# Tuning an antibody Fv against a Rieske domain-containing protein

The target was a Rieske domain-containing protein from Tepidibacillus.

Target sequence: MNRAEFLSQMKKSLLEAAKEFVSPLIEEDVEKIDQLFDEMTGVKRHTLGHLHPKAFIGVKDLFLENRSISLYSNGEEMKALDKTCPICHTFIQWIPFEKKLICLACNKQYFIEKNEGQFVPKFYPLKEKDGKWFVLIEKM

Starting Fv, numbered sequentially along each chain: VH: EVHLVESGGALVKPGGSLKLSCAASGFTVSEYSMSWVRQTPDKRLEWVATILPSGSITYYPDSVKGQFTISRDNAKNTLYLQMSSLKSEDTAMYYCSIIKNYALQYWGQGTSVTVSS VL: DVLMTQTPLSLPVSLGDQASISCKSSQSLDYGGGFSALEWYLQKPGQSPKLLVYKGSDRGSGVPDRFSGSGSGTDFTLKISRVEAEDLGTYYCFQLIPLSSAFGGGTKLEIK

The predicted pose of the binder on its target:
């Protein structure tokens, strides 16, 4: 489910009376609402440049907003997560062959494709616009 | 520690005006949206206004649009709510809150407004 | 404009029970990236509300893991796996939306 579907549902009842307008106006309103939502909620949008779900399979590490972040892609979906254990706050390690993360300090694991494990990493929302991808990171 | 302290609540007659203040300490509000939320005597919570960080963008529900004005003074780390043409249904505890990380993260203890003849 | 319907209005439980509270929106609250613009708050007697859950399912800072939020679209649930005495109070769902934010009507959790 993407945010365009959320905003589209909000707009449906408003657009019943304005069905005559063209698609560019609808897209502009959706983008304005999306920007206002990000601004209102206190998050910063960071470009991922050329990285997108089909650009790679595996893990790419980033350092953004003074945080260590991993991008994971299976070639179809991409996820962004904090590389710290939510329980003990030490760095978690990838075991790429098993598609899992492990916290050596807690001796616990998480399987990213199943979204199952003994902990759940902190995920960061991703947005896509016109083929460009962004990660949303809350202000400190 | 983050503290939000609301003030300015009073007993007022219908048709009157009142200005509420919310002073923040332990937290710099300038980069965050802030809201007023009221709790009526029946314990229902009602969102009544939001203001974005710059102070130039504000939102209100239809029930108070044109009656309430939210504003902020970032240099004073303070939020305001100007209320006019007050009615009995505006009787409530008024809370201020800071929006951070997708939620109303910090709340004050509230200031009481009673509109009665 | 957007209605938030919260049930039940009152929920009597015994200590140690599981509790479940429902919140329904008149329109989808799904936001891109796999989360919802839906929050849960607890107001204990004599206190201001405090955040429990945001983004539909993320627990707030310091919130015990016995609290869990779930749901998507228009239907959301807050569960308490084992009710403790400190959980007494009124629970509210809330949608944080730039053009119209709204609270649910509240659910009073009463420990019998």
């Amino acid at each position: 489910m993407n945010r365009a579907e959320f905003l589209s549902q909000m707009k449906k009842s408003l657009l019943e009376a304005a069905k005559e307008f063209v698609s560019p106006l609808i897209e502009e309103d959706v983008e304005k609402i999306d920007q206002l939502f990000d601004e209102m909620t206190g998050v910063k949008r960071h470009t991922l440049g050329h990285l997108h779900p089909k650009a790679f399979i595996g893990v790419k590490d980033l350092f953004l907003e003074n945080r260590s972040i991993s991008l994971y892609s299976n070639g179809e979906e991409m996820k962004a997560l904090d590389k710290t254990c939510p329980i003990c706050h030490t760095f978690i390690q990838w075991i790429p062959f098993e598609k899992k993360l492990i916290c050596l300090a807690c001796n616990k694991q998480y399987f990213i494709e199943k979204n199952e494990g003994q902990f759940v990493p902190k995920f960061y929302p991703l947005k896509e616009k016109d083929g460009k991808w962004f990660v949303l990171i809350e202000k400190m | 520690e983050v503290h939000l302290v609301e003030s300015g609540g009073a007993l007022v007659k219908p048709g009157g005006s009142l200005k509420l203040s919310c002073a923040a300490s332990g937290f710099t509000v300038s980069e965050y949206s802030m809201s007023w939320v009221r709790q009526t005597p029946d314990k229902r919570l009602e969102w009544v206004a939001t203001i974005l960080p710059s102070g130039s963008i504000t939102y209100y529900p239809d029930s108070v649009k044109g009656q309430f004005t939210i504003s902020r003074d970032n240099a004073k780390n303070t939020l305001y709510l100007q209320m006019s043409s007050l009615k009995s249904e505006d009787t409530a505890m008024y809370y201020c809150s800071i929006i951070k990380n997708y939620a109303l993260q910090y709340w004050g203890q509230g200031t009481s407004v009673t509109v009665s003849s | 404009d957007v209605l938030m319907t919260q049930t039940p209005l009152s929920l009597p439980v015994s200590l140690g029970d599981q509790a479940s509270i429902s919140c329904k929106s008149s329109q989808s609250l799904d936001y891109g990236g796999g989360f919802s613009a839906l929050e849960w708050y607890l107001q204990k007697p004599g206190q201001s509300p405090k955040l429990l859950v945001y983004k539909g399912s993320d627990r707030g800072s310091g919130v015990p893991d016995r609290f869990s939020g779930s749901g998507s679209g228009t239907d959301f649930t807050l569960k308490i796996s084992r009710v403790e005495a400190e959980d007494l109070g009124t629970y509210y769902c809330f949608q944080l939306i730039p053009l119209s934010s709204a609270f649910g009507g509240g659910t009073k959790l009463e420990i019998k």

All structures and binding effects described here were inferred by computation, not observed in experiments.

## 1. Heavy-chain S33H

The first mutant put histidine in place of S33 in CDR-H1. The starting design could not be placed reliably on the target, so the serine's contacts were unknown. Under S33H, predicted affinity for the target went down. The mutant's placement was also uncertain, leaving the decline unexplained. The starting design remained the incumbent, the best design so far and the parent of the next mutant.

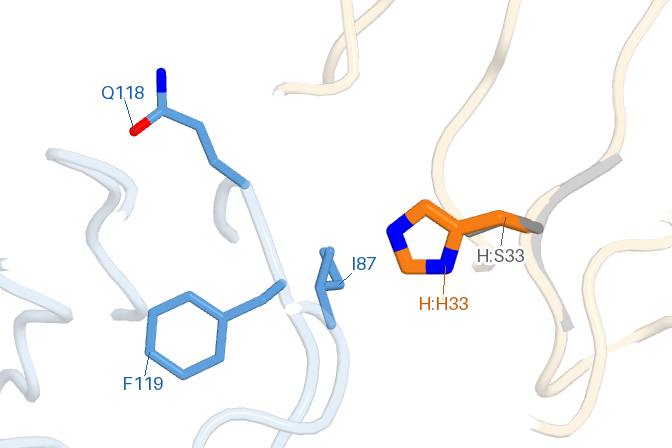
Heavy-chain S33H with the old binder laid onto the new pose, showing the old side chain in gray, the new in orange and target I87, Q118 and F119 in blue. In every panel, a dashed line is a polar contact in that particular model; the discussion ignores those that don't recur across predictions.

## 2. Heavy-chain E31Y

This replacement exchanged an acidic CDR-H1 residue, with no known partners, for an aromatic one. Benchmarked against the incumbent, the E31Y mutant ranked lower for predicted binding and was dropped. Losing the charge may have mattered, but there was no dependable pose to show how.

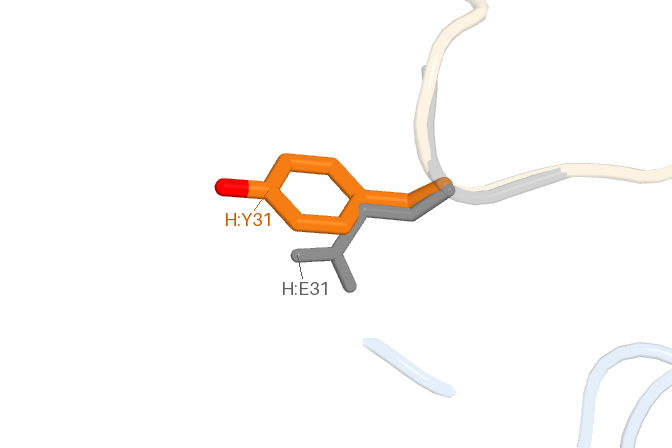
Heavy-chain E31Y, with the old binder laid onto the new pose and no target residue near enough to draw.

## 3. Heavy-chain Y59Q and light-chain G33L

Glutamine replaced a CDR-H2 tyrosine and leucine a CDR-L1 glycine, neither of which had assignable contacts. Applied together, Y59Q and G33L yielded a binder predicted to be looser, and neither was kept. The pose stayed unresolved, and either replacement could have been responsible.

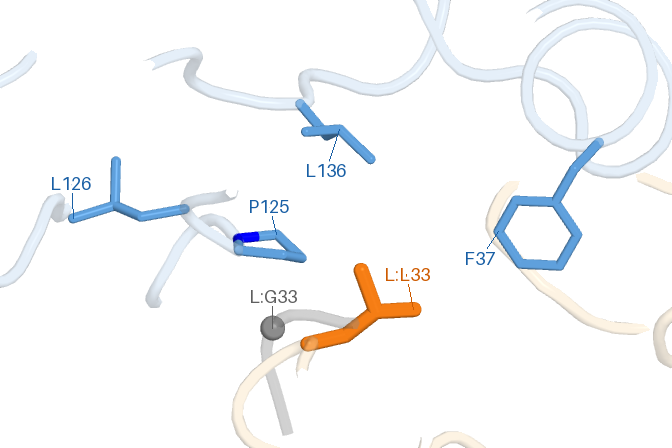
Light-chain G33L with target F37, P125, L126 and L136.

## 4. Light-chain G32S

The neighboring CDR-L1 glycine, its contacts likewise unknown, became serine. Under G32S, computed affinity rose, and this mutant became the incumbent. A credible pose now emerged, with the serine hydrogen-bonded to target D34 and K127. Its small hydroxyl plausibly suited these charged partners, and removing a glycine may also have steadied the loop.

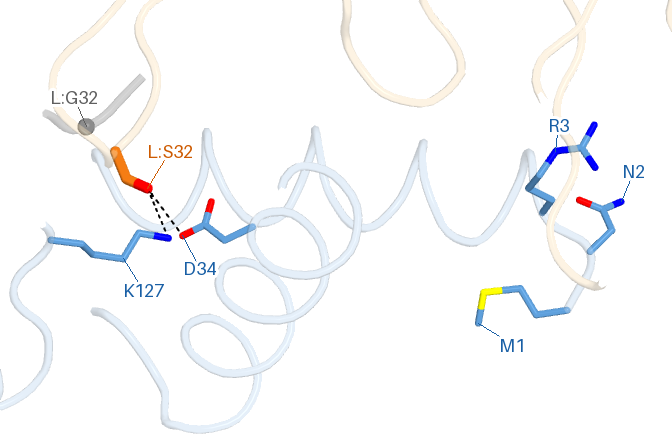
Light-chain G32S with target residues including D34 and K127.

## 5. Heavy-chain Y59T

Y59 in CDR-H2, which had no consistent contact with the target, was shortened to threonine. Set against the incumbent, Y59T ranked about equally for modelled binding and was not adopted.

Threonine found no lasting partner either. The pose moved, bringing heavy-chain L52 against target L36 and heavy-chain P53 against target E39, while light-chain Y31 lost its hydrogen bond to the target D34 backbone. These changes may have offset one another.

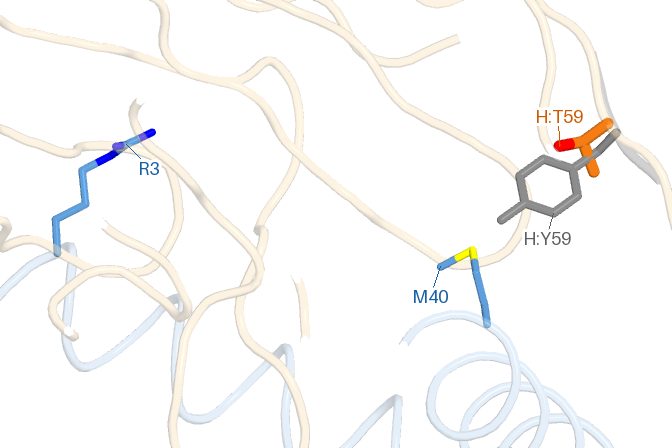
Heavy-chain Y59T with target R3 and M40.

## 6. Heavy-chain E31W

Tryptophan replaced E31 in CDR-H1, which now held target K139 through a salt bridge and a backbone hydrogen bond. Applied to the incumbent, E31W yielded a far looser binder in the prediction and was discarded.

The complex no longer had a well-defined pose. Since tyrosine had also fared poorly here, the position probably needed its negative charge opposite the lysine.

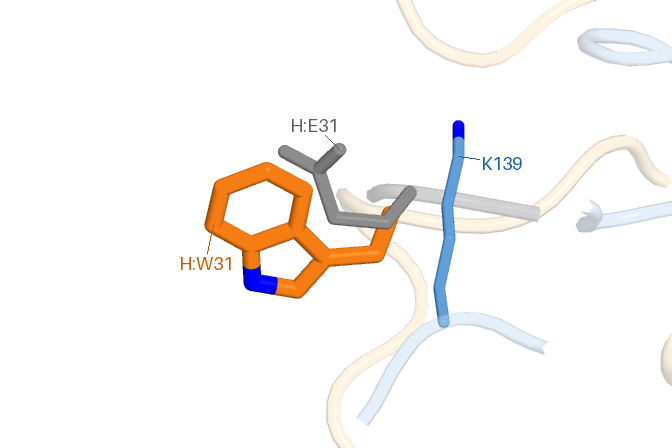
Heavy-chain E31W with target K139.

## 7. Heavy-chain Y32F

This replacement removed the hydroxyl from Y32 in CDR-H1, which lay against target K139 and hydrogen-bonded to the backbone of target K139 and M140. Under Y32F, expected affinity went up, and the replacement was carried forward.

In an adjusted pose, phenylalanine rested on target G42 and K139. A buried hydroxyl must repay the cost of shedding water, so the plain ring may have been the better fit despite giving up hydrogen bonds.

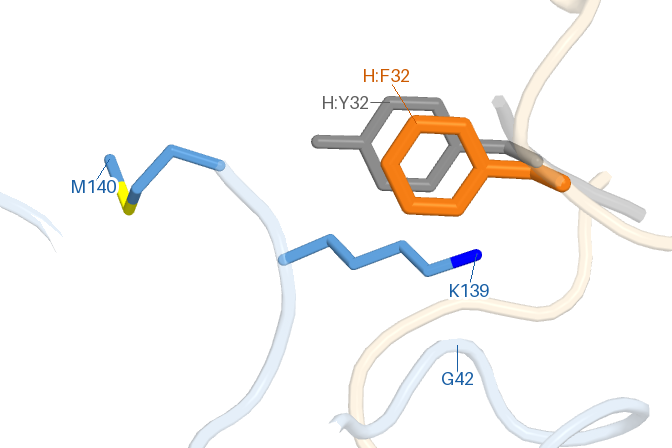
Heavy-chain Y32F with target G42, K139 and M140.

## 8. Light-chain G33V and P98I

Valine replaced G33 in CDR-L1, which grazed target P125 and L126. Isoleucine replaced P98 in CDR-L3, which sat against L36, F37 and M40 on the target helix. Compared with the incumbent, the double mutant ranked far lower for predicted binding and was set aside.

No trustworthy pose remained. Both replacements put branched side chains where residues with unusual backbone preferences had been, so either could have distorted its loop.

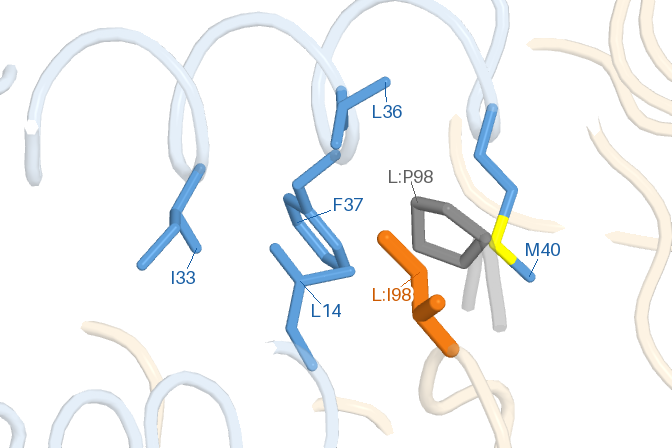
Light-chain P98I with target L14, I33, L36, F37 and M40.

## 9. Heavy-chain K100D and light-chain S32G

K100D reversed the charge of a CDR-H3 residue that only brushed target T41, K139 and M140. S32G removed the CDR-L1 serine bonded to target D34 and K127. Together they yielded a binder computed to be much looser, and the incumbent stood.

The pose became uncertain again. Undoing the helpful serine probably contributed, so the aspartate's own effect could not be judged.

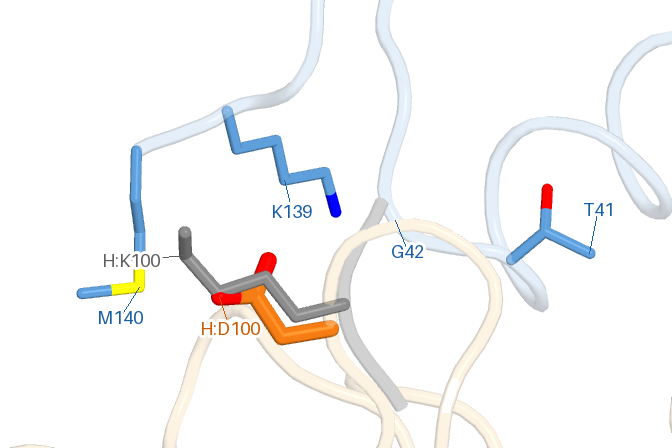
Heavy-chain K100D with target T41, G42, K139 and M140.

## 10. Light-chain Y31P

Proline replaced Y31 in CDR-L1, which leaned on target D34 and F37 and hydrogen-bonded to target D38. Under Y31P, modelled affinity fell, so tyrosine stayed.

The Fv shifted, and proline made no persistent contact. It presumably lacked both the reach and the hydroxyl needed for this partly aromatic, partly acidic face of the helix.

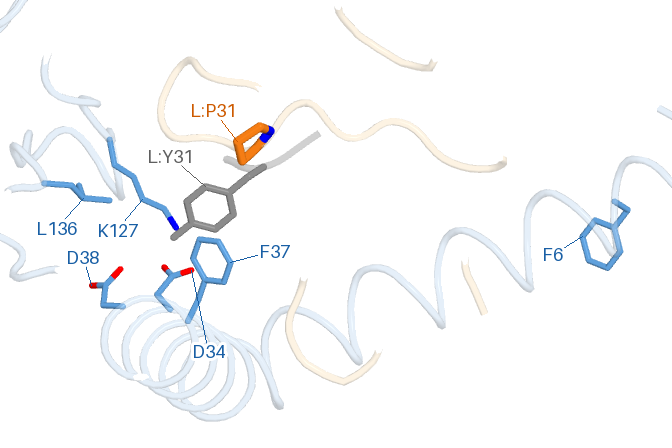
Light-chain Y31P with target residues including D34, F37 and D38.

## 11. Light-chain G33V

Valine was now tried alone at the CDR-L1 glycine that skimmed target P125 and L126. Benchmarked against the incumbent, G33V ranked lower for computed binding and was rejected.

Valine did not engage the target consistently. Light-chain L99 gained contact with target F37, but heavy-chain Y102 and light-chain Y31 lost theirs, and the latter also lost its hydrogen bond to target D38. The short, branched side chain seemingly disturbed its neighbors without contributing contacts itself.

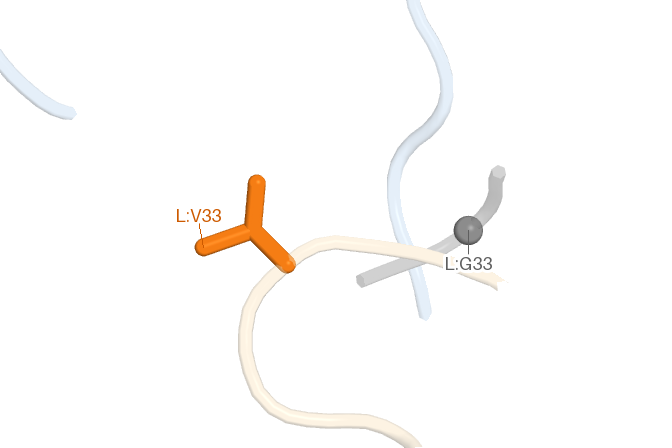
Light-chain G33V, with the old binder laid onto the new pose and no target residue within drawing range.

## 12. Heavy-chain S33G

Glycine replaced S33 in CDR-H1, which touched target M40 and hydrogen-bonded to its backbone. S33G yielded a binder predicted to be tighter, which became the incumbent.

The pose shifted, and glycine bonded to target M40 backbone to backbone. Heavy-chain E31 traded its backbone hydrogen bond to target K139 for packing, and heavy-chain Y102 exchanged a backbone bond with target T41 for a hydrogen bond to target D38. Light-chain L96 also met target F37. Having no side chain may have allowed a closer approach, consistent with the earlier setback from bulky histidine.

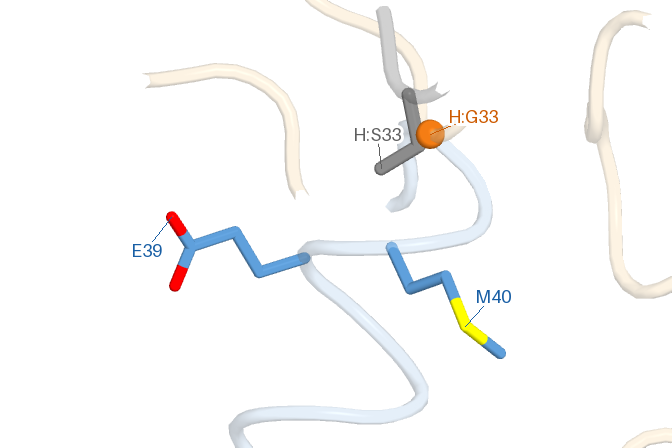
Heavy-chain S33G with target E39 and M40.

## 13. Light-chain G33Y

Tyrosine replaced G33 in CDR-L1, then in glancing contact with target P125, L126 and L136. Under G33Y, predicted affinity increased, and the replacement was kept.

The tyrosine lay against target D34, D38, K127 and L136 and hydrogen-bonded to D38, taking that role from heavy-chain Y102 and light-chain Y31. Heavy-chain Y102 gained packing with target P125, and light-chain F35 with target F37. Unlike valine, or the leucine tried in a pair, tyrosine offered a long, flat side chain with a polar tip, which probably suited this mixed surface.

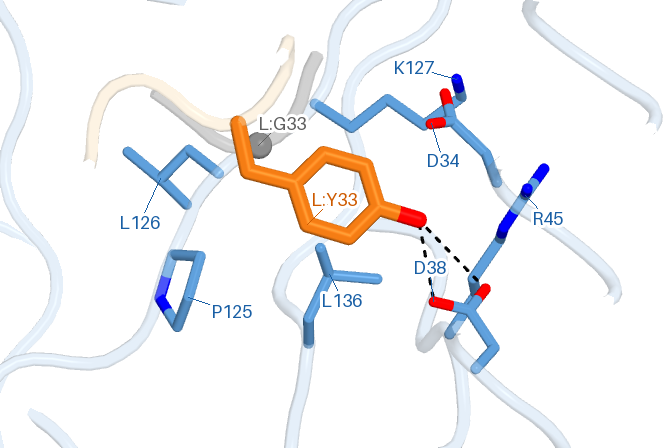
Light-chain G33Y with target residues including D34, D38, K127 and L136.

## 14. Heavy-chain P53N and light-chain P98Y

Asparagine replaced P53 in CDR-H2, which rested on target E39, and tyrosine replaced P98 in CDR-L3, which now rested on target I33 and F37. Against the incumbent, this mutant ranked far lower for modelled binding, so both prolines stayed.

Asparagine hydrogen-bonded to the target E39 backbone, while tyrosine touched target L7, M10, I33, D34 and F37 and bonded to D34. However, the pose moved, and despite some gains elsewhere, heavy-chain F32, T50 and Y102 lost their packing with target K139, M40 and P125, respectively. New local contacts may have come at the expense of the overall fit, though neither replacement could be blamed alone.

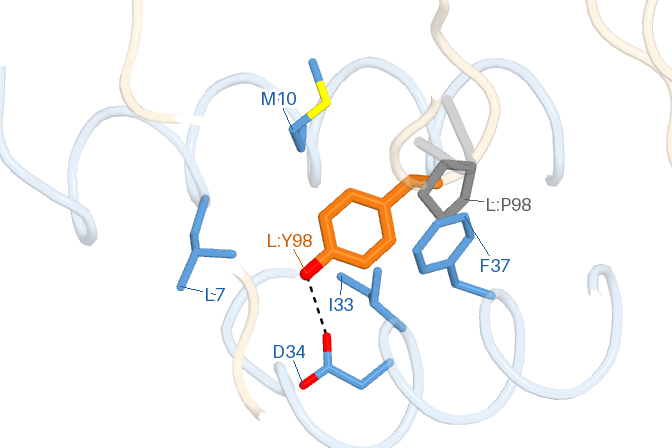
Light-chain P98Y with target L7, M10, I33, D34 and F37, the old binder laid onto the new pose.

## 15. Heavy-chain I99F

I99 in CDR-H3, nestled against target M40 and T41, was enlarged to phenylalanine. Applied to the incumbent, I99F yielded a binder expected to be looser and was not retained.

The ring reached only the same partners. Light-chain L96 gained packing with target F37, while light-chain Y31 lost packing with target D34. These contacts did not clearly explain the decline.

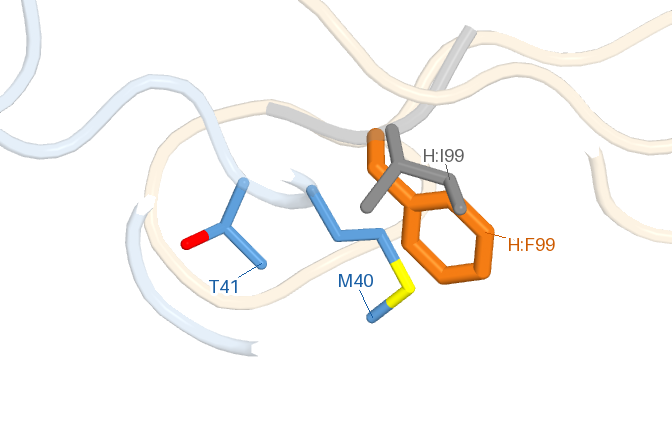
Heavy-chain I99F with target M40 and T41.

## 16. Heavy-chain K100R and light-chain I97L

Arginine replaced K100 in CDR-H3, which lightly touched target T41, E138 and K139. Leucine replaced I97 in CDR-L3, which just reached target M40. Under this pair, computed affinity went up, and both entered the incumbent.

Arginine packed against target E138 and hydrogen-bonded to the target K139 backbone, despite lying near the like charge of target R67. Leucine only grazed target F37 and M40, and light-chain K55 gained a hydrogen bond to the target F123 backbone. The contacts suggested a role for arginine's broad hydrogen-bonding head, but neither replacement was tested separately.

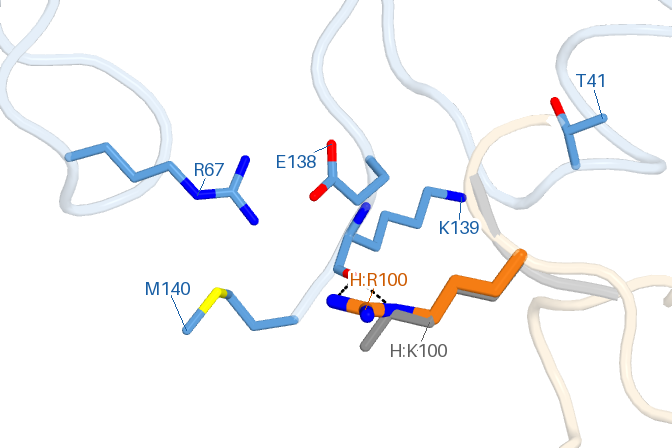
Heavy-chain K100R with target T41, R67, E138, K139 and M140.

## 17. Heavy-chain Y102M

Methionine replaced Y102 in CDR-H3, whose ring sat among target F37, T41, V43 and P125. Benchmarked against the incumbent, Y102M ranked far lower for predicted binding and was discarded.

Methionine kept those partners except V43. The hydrogen bonds from heavy-chain R100 and light-chain K55 to the target backbone disappeared, although light-chain Y33 and P98 gained some packing. The rigid ring had probably filled this site and braced its surroundings better than a flexible side chain could.

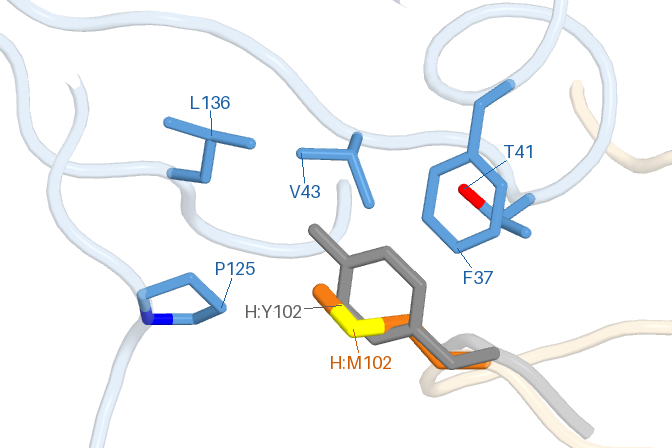
Heavy-chain Y102M with target F37, T41, V43, P125 and L136.

## The final design

The best design was mutant 16, which ranked far above the start for predicted binding. It carried heavy-chain Y32F, S33G and K100R with light-chain G32S, G33Y and I97L.

Final sequence: VH: EVHLVESGGALVKPGGSLKLSCAASGFTVSEFGMSWVRQTPDKRLEWVATILPSGSITYYPDSVKGQFTISRDNAKNTLYLQMSSLKSEDTAMYYCSIIRNYALQYWGQGTSVTVSS VL: DVLMTQTPLSLPVSLGDQASISCKSSQSLDYSYGFSALEWYLQKPGQSPKLLVYKGSDRGSGVPDRFSGSGSGTDFTLKISRVEAEDLGTYYCFQLLPLSSAFGGGTKLEIK

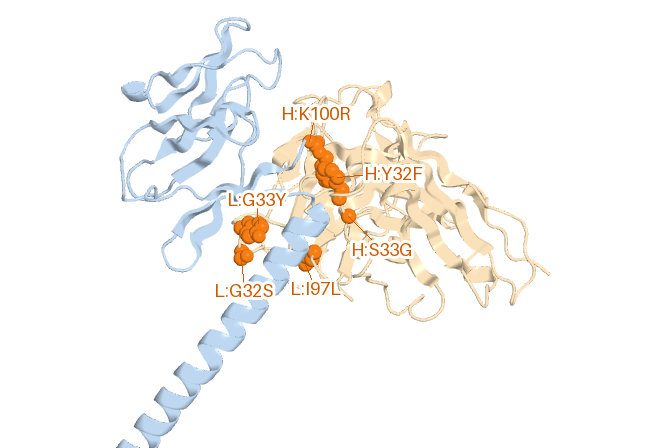
The whole final complex, with the target in pale blue, the binder in pale orange and side chains that differ from the start as orange spheres.

## What the target wanted from a binder

The predictions favored hydrophobic cover over F37, M40 and T41 on the target helix, notably from an aromatic ring at heavy-chain 102, isoleucine at heavy-chain 99 and proline at light-chain 98. Glycine at heavy-chain 33 appeared to let the backbone meet target M40 directly.

Around target D34, D38 and K127, they favored hydroxyl-bearing side chains: tyrosines at light-chain 31 and 33, with serine between them. Near target E138 and K139, they favored an acid at heavy-chain 31, phenylalanine at heavy-chain 32 and, less certainly, arginine at heavy-chain 100.

They disfavored aromatics at heavy-chain 31, added bulk at heavy-chain 33 or 99, methionine at heavy-chain 102, proline at light-chain 31 and valine at light-chain 33. Replacing light-chain P98 also looked risky, although that evidence came only from double mutants.